Q: The target is a predicted thioesterase: MVFKGEQLKPWVLKKIVLPQHTDHAGVMWHGSYFNWLEEGRINALSKVGLSYAELSKQGLEIPVFHLQIKYISPLYHGDEVLMESRVLTKKGIRWPWKTIFLKDQNQLSAEANIELVLVKRDQKGIRLLRNYPQKIEVAFSNLQKGSS

The starting minibinder is: HERLLPLGVITVRNGDDAAVLTASVDERDNKVIIIDYYGFDVPRDDVLAALAELLADLDEYLRRKQ

Modelled complex:
């Protein structure tokens, strides 16, 4: 008997705020969120079979086109943070991601809305790809299904 | 009805490419800081340096809004 209809799970990254992430008052620097967001994307991509290193060997990159971060309440040294990411329906050539930062027992601390694009880099420069290789389309579809 | 107060804009260049960072505050909750970033071929360190500059301006704004 095959189970159907399992709930979609977000892509998850667990972090702890370390001194290197904070200012002198122990408050996490707003820039540290950028690094954690990238780490979360690399982790999720790896789980669906898209290594960032392998894409780079093919001259392919998935850069951020647009990022909006809302800093709702501060994070402090020692805080345990759960990052939950969901990949939304593609909008033209843009892949929307939403990440929330949950402190301790689900207290919302920040949220980010991210739009990614696929580009090809070669000796002539960088260009946006309108048609994705099938491997990337499949991986993106698996990302949208959640970490189930 | 206004939702965002824009506080600053920095353009970061990498050759012919550029990224634009905008800082603003949610008018309904002035503790909520919003950073908008547009661009896709700018070194991360340059983006982070620009972010630090924007946040310094925003900290001054938030002190006055107490």
């Amino acid at each position: 008997m095959v189970f159907k209809g399992e709930q979609l799970k977000p892509w998850v990254l667990k972090k702890i705020v370390l001194p290197q992430h904070t200012d002198h008052a122990g408050v996490m620097w707003h820039g540290s969120y950028f690094n954690w967001l990238e780490e979360g994307r690399i982790n999720a991509l790896s789980k669906v079979g898209l290594s960032y290193a392998e894409l780079s060997k093919q001259g392919l990159e998935i850069p951020v086109f647009h990022l909006q971060i809302k800093y709702i309440s501060p994070l402090y040294h020692g805080d345990e943070v759960l990052m939950e990411s969901r990949v939304l329906t593609k909008k033209g050539i843009r892949w929307p991601w939403k990440t929330i930062f949950l402190k301790d027992q689900n207290q919302l601390s920040a949220e980010a809305n991210i739009e990614l694009v696929l580009v090809k880099r070669d000796q002539k420069g960088i260009r946006l790809l309108r048609n994705y290789p099938q491997k990337i389309e499949v991986a993106f579809s698996n990302l949208q299904k959640g970490s189930s | 009805h206004e939702r965002l107060l824009p506080l600053g804009v920095i353009t970061v260049r990498n050759g012919d490419d550029a990224a634009v960072l905008t800082a603003s505050v949610d008018e309904r909750d002035n503790k909520v800081i919003i950073i908008d970033y547009y661009g896709f071929d700018v070194p991360r360190d340059d983006v982070l340096a620009a972010l630090a500059e924007l946040l310094a301006d925003l900290d001054e704004y938030l002190r006055r809004k107490q």

A: All structures and binding outcomes here are computed, with no experiment behind them.

Q: Step 1 combines p.Asp17Tyr, p.Phe40Ser and p.Leu51Phe. Binder Asp17 has no steady contact, Phe40 rests on target Pro63, Phe65 and Ile126, and binder Leu51 meets target Phe34. Is this likely to make the binder stickier?

A: No, it is predicted to be less sticky, so the start remains the reference, the design to beat. No reliable pose emerges. Serine may leave a hydrophobic patch uncovered, though the substitutions cannot be separated.

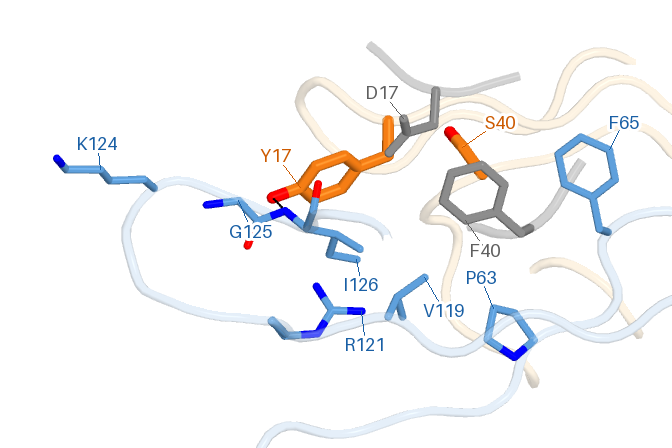
Substitutions p.Phe40Ser and p.Asp17Tyr, with old side chains gray, new ones orange, and target residues including Pro63, Phe65 and Ile126 blue. These views use one predicted model apiece and draw its polar contacts as dashes; the text goes by what most predictions agree on, which may be fewer bonds.

Q: Step 2 is p.Gln66Arg, at a binder terminus with no lasting target contact. Would it count as affinity-maturing?

A: No, predicted affinity stays flat, and the reference stands. Although binder Glu2 gains a salt bridge to target Lys70, the arginine finds no partner, which probably explains the tie.

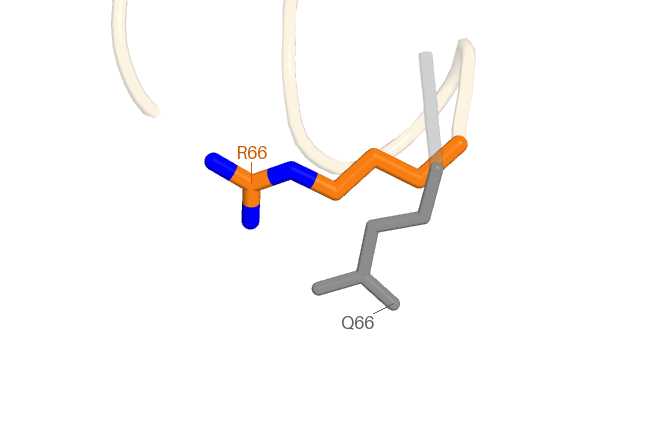
Substitution p.Gln66Arg, with no target residue near enough to draw.

Q: Step 3 brings p.Tyr37Phe, p.Phe40Thr and p.Leu48Ala. The old residues touch, respectively, target Val64 and Leu67, the Phe65 patch, and Gly31 and Phe34. What is this likely to do to binding?

A: Diminish it, by prediction, and the binder cannot be placed with confidence. A small polar residue at binder position 40 is again a suspect.

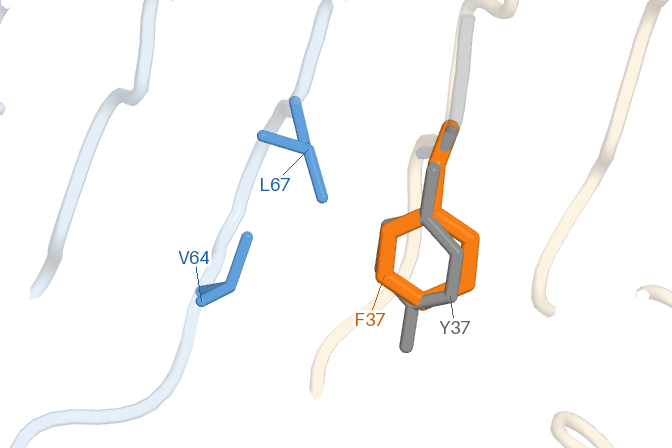
Substitution p.Tyr37Phe beside target Val64 and Leu67.

Q: Step 4 repeats p.Tyr37Phe with p.Asp36Leu and p.Arg44His. Binder Asp36 hydrogen-bonds to target His66 and Gln68, while binder Arg44 engages target Asn35 and Glu38. Is a stickier binder likely?

A: No, a less sticky one is expected. The pose is uncertain, but leucine cannot supply aspartate's side-chain hydrogen bonds, and histidine is a poor salt-bridge replacement for arginine.

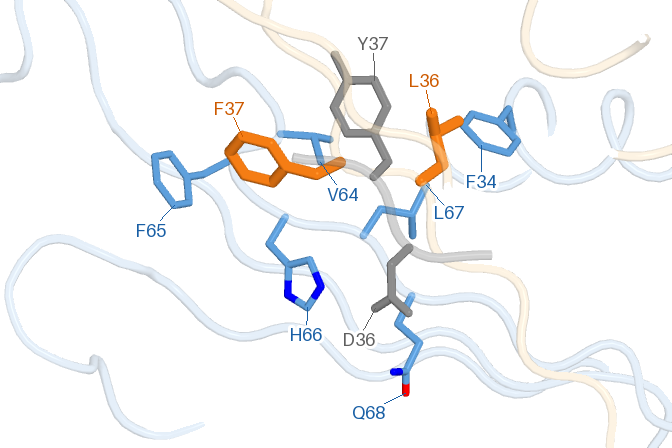
Substitutions p.Tyr37Phe and p.Asp36Leu laid onto the earlier pose, near target His66, Leu67 and Gln68.

Q: Step 5 is p.Leu51His alone, where the binder's helix leans on target Phe34. Would that mature affinity?

A: Yes, predicted affinity improves, and this becomes the reference. Binder His51 keeps the contact with target Phe34, adds His30 and hydrogen-bonds to Tyr71. A side chain that both packs and hydrogen-bonds seems to suit this partly polar, aromatic site. The binder's pairing with the target strand also slips by one residue.

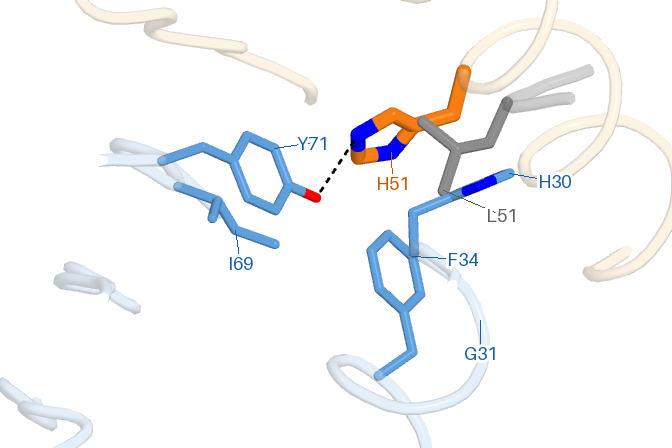
Substitution p.Leu51His among target His30, Phe34 and Tyr71.

Q: Step 6 has p.Asp26Glu, p.Ile35Val and p.Tyr37His. Binder Asp26 has no steady partner, Ile35 now touches target Gln68, and binder Tyr37 lies against target Phe65 and His66. What should happen to binding?

A: It is predicted to fall sharply, with no trustworthy pose. Shrinking two side chains on the pairing strand may undermine its packing.

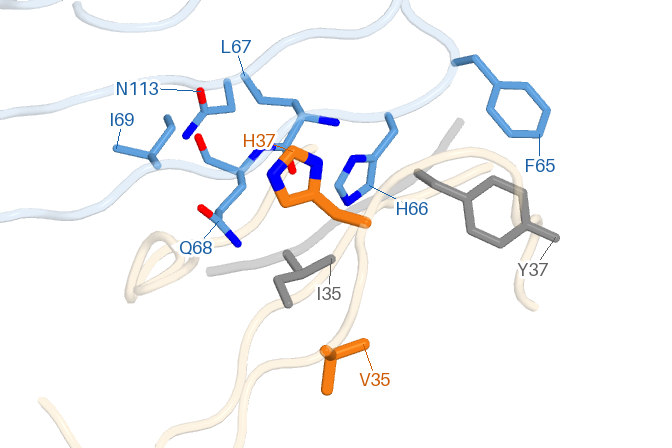
Substitutions p.Tyr37His and p.Ile35Val laid onto the earlier pose, near target Phe65, His66 and Gln68.

Q: Step 7 tries p.Ile34Leu, p.Tyr38Lys and p.Leu48Phe. The old residues make backbone hydrogen bonds with target Ile69, Phe65 and His30, respectively. Does the binder get stickier?

A: No, it is modelled as less sticky. Binder Leu34 and Lys38 touch the target strand but lose their backbone bonds, while binder Phe48 spreads across target Trp29, His30, Gly31 and Phe34. The lost pairing may outweigh the added packing.

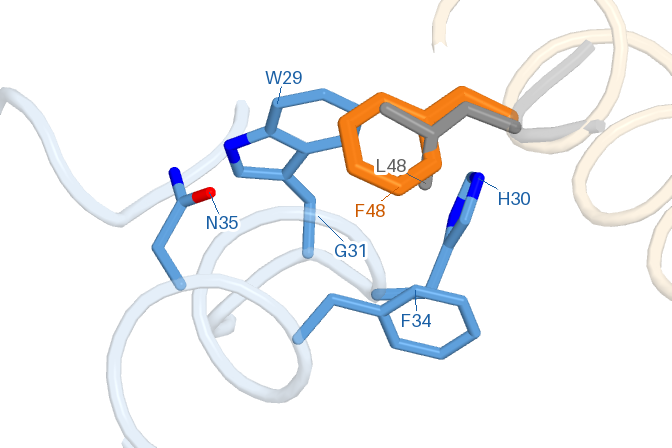
Substitution p.Leu48Phe against target Trp29, His30 and Phe34.

Q: Step 8 joins p.Ile34Met, p.Asp41Trp and p.Val47Trp. Binder Ile34 pairs with target Ile69, binder Asp41 forms a salt bridge with target Arg121, and binder Val47 grazes target Phe34. Is this affinity-maturing?

A: No, computed affinity erodes badly, and no dependable pose appears. Removing the charge and adding two bulky rings could both contribute.

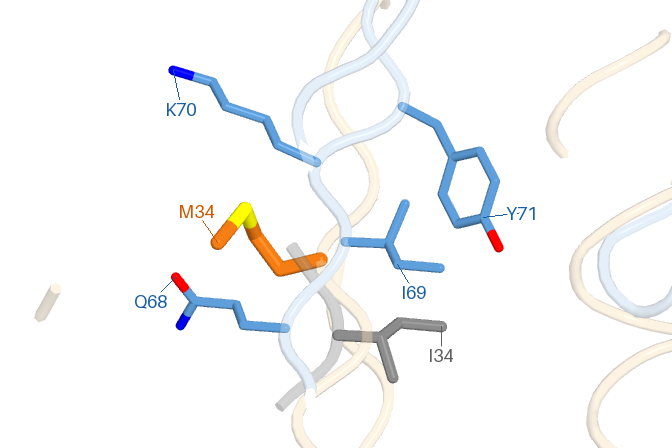
Substitution p.Ile34Met near target Gln68, Ile69 and Lys70.

Q: Step 9 makes p.Ile34Thr, p.Pro43Asn and p.Ala52Asp. Binder Ile34 has that same backbone bond, Pro43 has no steady contact, and Ala52 just brushes target His30. What is the likely effect on binding?

A: A large predicted enhancement, and all three join His51 in the new reference. Binder Thr34 hydrogen-bonds to target Gln68, binder Asp52 settles against target His30, and binder Asn43 stays unengaged. The strand slips again, pairing binder Lys31 with target Tyr71, while the salt bridge to target Glu38 disappears. Better polar matching and the new alignment may explain the gain, but no substitution can be credited alone.

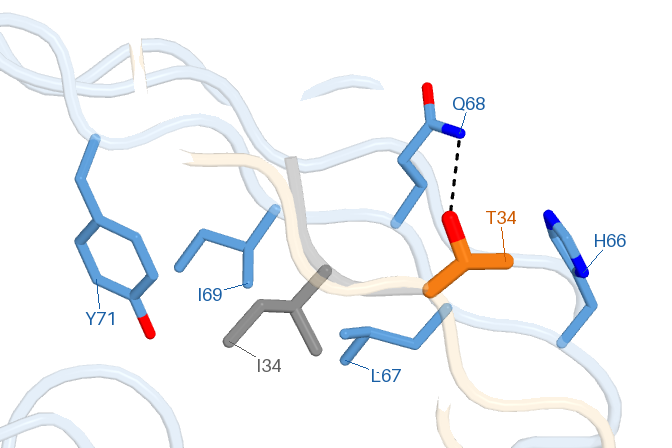
Substitution p.Ile34Thr near target His66, Gln68 and Ile69.

Q: Step 10 applies p.Thr34Phe, p.Ile35Tyr and p.Asp41Glu. The old residues contact, in order, target Gln68, Phe34 with Leu67, and Arg121. Is the result likely stickier?

A: No, it is predicted to be far less sticky, with its placement unresolved. Phenylalanine lacks threonine's hydroxyl, and the new rings may crowd the paired strands.

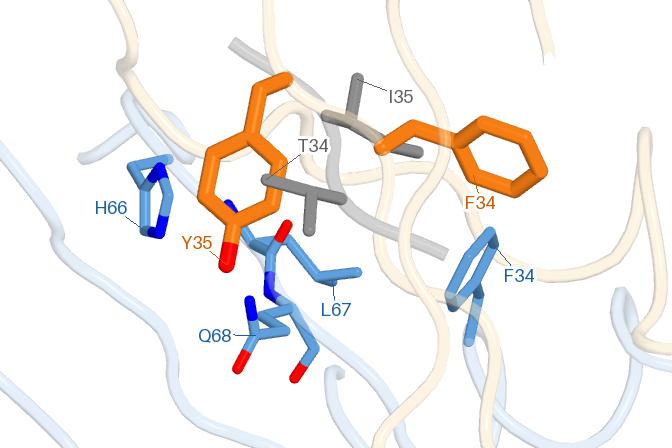
Substitutions p.Ile35Tyr and p.Thr34Phe laid onto the earlier pose, near target Phe34, Leu67 and Gln68.

Q: Step 11 uses p.Asp26Tyr, p.Ile33His and p.Ile35Leu. Binder Asp26 now forms a salt bridge with target Lys70, and the isoleucines pair with target Ile69 and Leu67. Would affinity mature?

A: No, it erodes steeply in the prediction. Without a credible pose the cause is unclear, though the lost charge and reshaped strand are candidates.

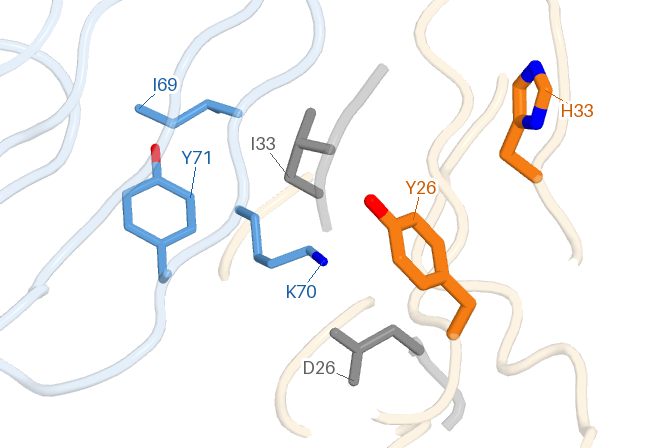
Substitutions p.Asp26Tyr and p.Ile33His laid onto the earlier pose, near target Ile69, Lys70 and Tyr71.

Q: Step 12 is p.Asp52Glu, lengthening a side chain that touches target His30. What might that do to binding?

A: Likely nothing, by prediction, so the reference keeps Asp52. Glutamate touches the same histidine, suggesting that either length fits.

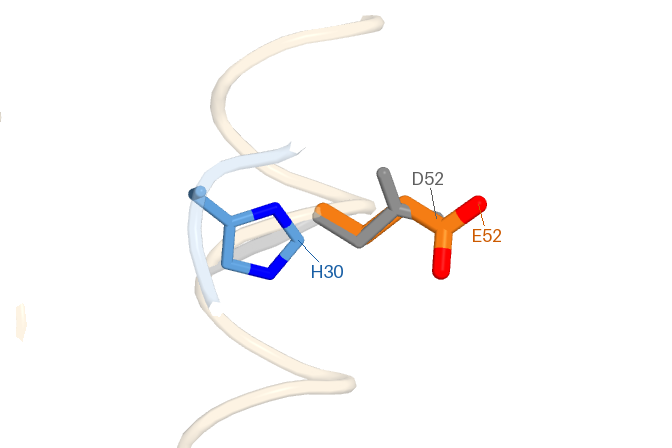
Substitution p.Asp52Glu beside target His30.

Q: Step 13 groups p.Lys31Ile, p.Val32Tyr and p.His51Ser. The lysine pairs with target Tyr71, the valine touches target Gln68 and Lys70, and the histidine meets target His30, Phe34 and Tyr71. Is this likely to be stickier?

A: No, much less sticky is the prediction. Binder Ile31 and Tyr32 preserve their strand contacts, but Ser51 reaches only target His30, and binder Asp26 loses its salt bridge. Serine may be too short for the aromatic site, though it is not tested alone.

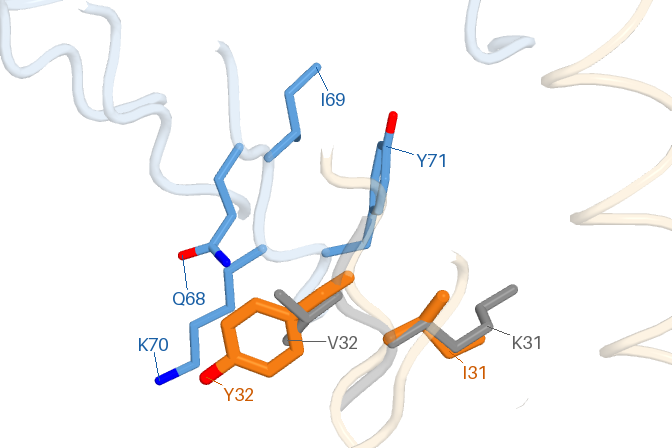
Substitutions p.Val32Tyr and p.Lys31Ile along target Gln68, Lys70 and Tyr71.

Q: Step 14 is p.Phe40Ile. This loop residue now covers target Pro63, Phe65, Val117, Val119, Ile126 and Leu128. Would the change be affinity-maturing?

A: No, modelled affinity stays level, and the reference keeps Phe40. Isoleucine loses target Val117 and Leu128 but holds the rest, so a sizeable hydrophobic side chain seems sufficient.

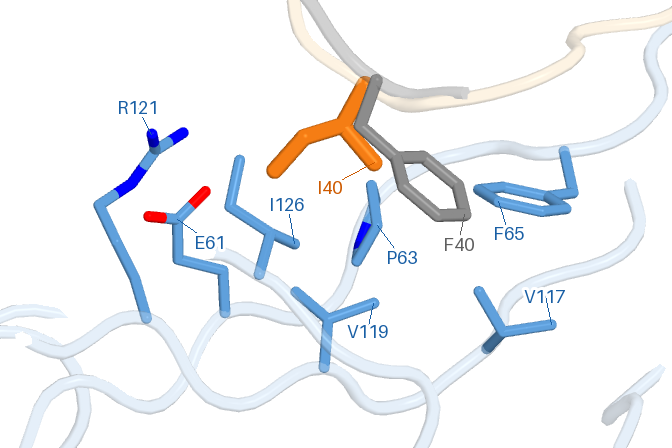
Substitution p.Phe40Ile among target Pro63, Phe65, Val119 and Ile126.

Q: Step 15 is p.His51Asn, replacing the ring that touches target His30 and Phe34 and bonds to Tyr71. How is binding likely to respond?

A: Little change is predicted, and the reference keeps His51. Asparagine retains the packing and hydrogen-bonds to target His30 instead, while binder Asp52 bonds to target Trp29. The bond to target Tyr71 thus appears replaceable.

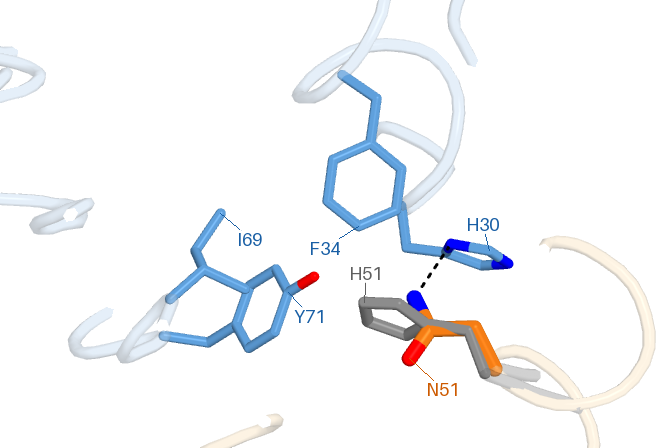
Substitution p.His51Asn among target His30, Phe34 and Tyr71.

Q: Step 16 combines p.Val32Thr, p.Ile33Arg and p.Arg44Glu. The valine touches target Gln68 and Lys70, the isoleucine pairs with target Ile69, and the arginine bonds to target Asn35. Should the binder be stickier?

A: No, it is expected to be far less sticky. The pose moves: binder Thr32 meets target Ile72, binder Arg33 pairs with target Tyr71, and binder Glu44 has no steady partner. The new charges may disfavor the previous alignment, perhaps partly through repulsion from target Glu38.

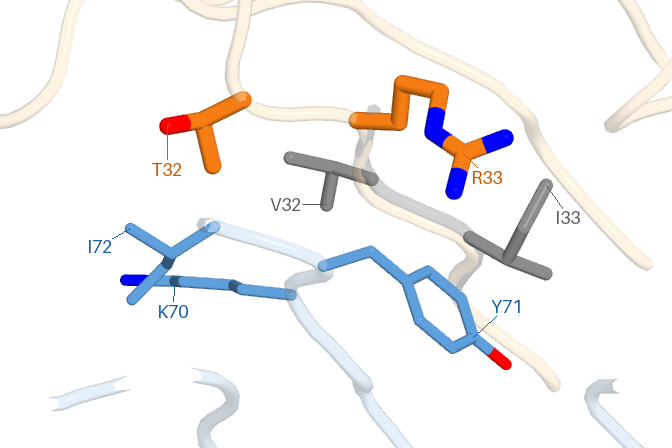
Substitutions p.Ile33Arg and p.Val32Thr near target Lys70, Tyr71 and Ile72, with the old binder laid onto the new pose.

Q: Step 17 is p.Leu48Ala by itself. The leucine touches target Phe34 and has a backbone hydrogen bond to target His30. Does affinity mature?

A: No, computed affinity is about the same, and the reference keeps Leu48. The backbone bond survives, though the packing goes, as does binder Arg44's bond to target Asn35. Leucine's bulk appears dispensable here.

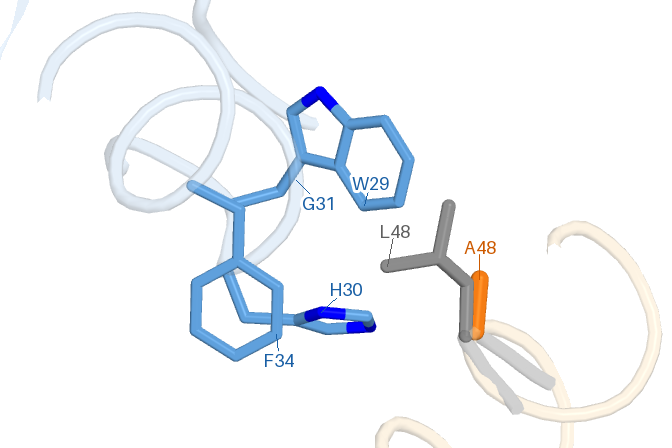
Substitution p.Leu48Ala near target His30, Gly31 and Phe34.

Q: Step 18 alters the helix with p.Arg44His, p.Leu48Asn and p.His51Asp. The old residues hydrogen-bond to target Asn35, His30 and Tyr71, respectively. What is that likely to do to binding?

A: Diminish it, according to the prediction. Each new residue touches target Phe34, but those hydrogen bonds vanish. Their combined loss may matter, as may placing a negative charge against an aromatic ring.

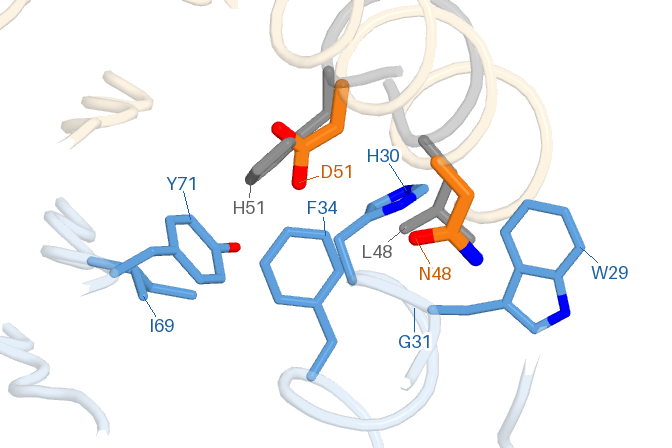
Substitutions p.His51Asp and p.Leu48Asn near target His30, Phe34 and Tyr71.

Q: Step 19 brings p.Glu2Asp, p.Ile35Val and p.Asp36Val. The glutamate forms a salt bridge with target Lys70, the isoleucine sits on target Phe34 and Leu67, and the aspartate bonds to target His66. Is greater stickiness likely?

A: No, a large drop is predicted. Binder Asp2 loses the bridge, Val35 moves to target His66 and Gln68, and binder Val36 takes over the pairing with target Leu67. Binder Lys31 also loses its backbone bond to target Tyr71, suggesting a less favorable strand alignment.

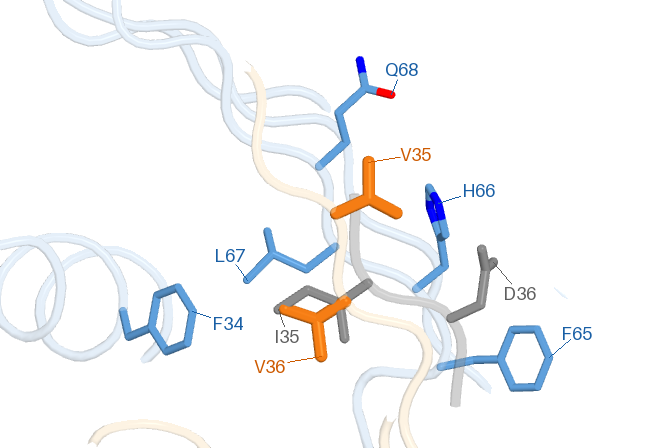
Substitutions p.Ile35Val and p.Asp36Val near target His66, Leu67 and Gln68.

Q: Which design comes out best overall?

A: The step 9 reference, carrying p.Ile34Thr, p.Pro43Asn, p.Leu51His and p.Ala52Asp. Its interface is confidently modelled, and its predicted binding is far better than the start's.

Its sequence is: HERLLPLGVITVRNGDDAAVLTASVDERDNKVITIDYYGFDVNRDDVLAAHDELLADLDEYLRRKQ

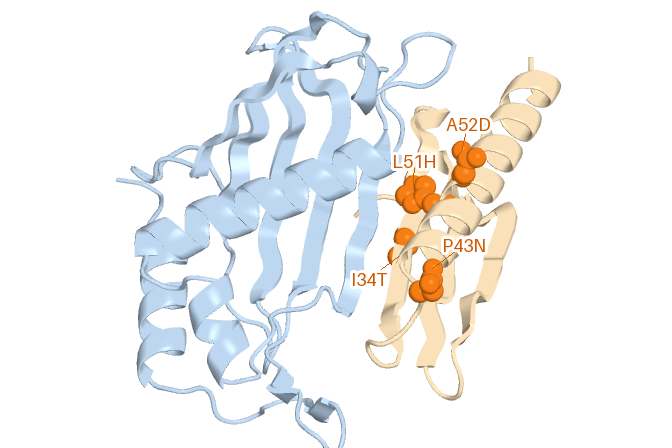
The final complex, with the target pale blue, the binder pale orange and side chains differing from the start as orange spheres.

Q: What does this target want from a binder?

A: The predictions favor a strand whose positions 31, 33, 35 and 37 pair backbone to backbone with target Tyr71, Ile69, Leu67 and Phe65. The best design has isoleucines at 33 and 35, and small polar residues at 34 and 36 for target Gln68 and His66. Acidic binder residues 2 and 26 meet target Lys70, and binder Asp41 meets target Arg121.

They also favor a substantial hydrophobic residue at binder position 40, phenylalanine or isoleucine, and one at 51 that packs and hydrogen-bonds, histidine or asparagine. Position 52 accepts either acid, and 48 tolerates alanine.

They disfavor small polar residues at 40, serine or aspartate at 51, and replacing the isoleucines at 33 and 35, although these warnings all come from combined substitutions.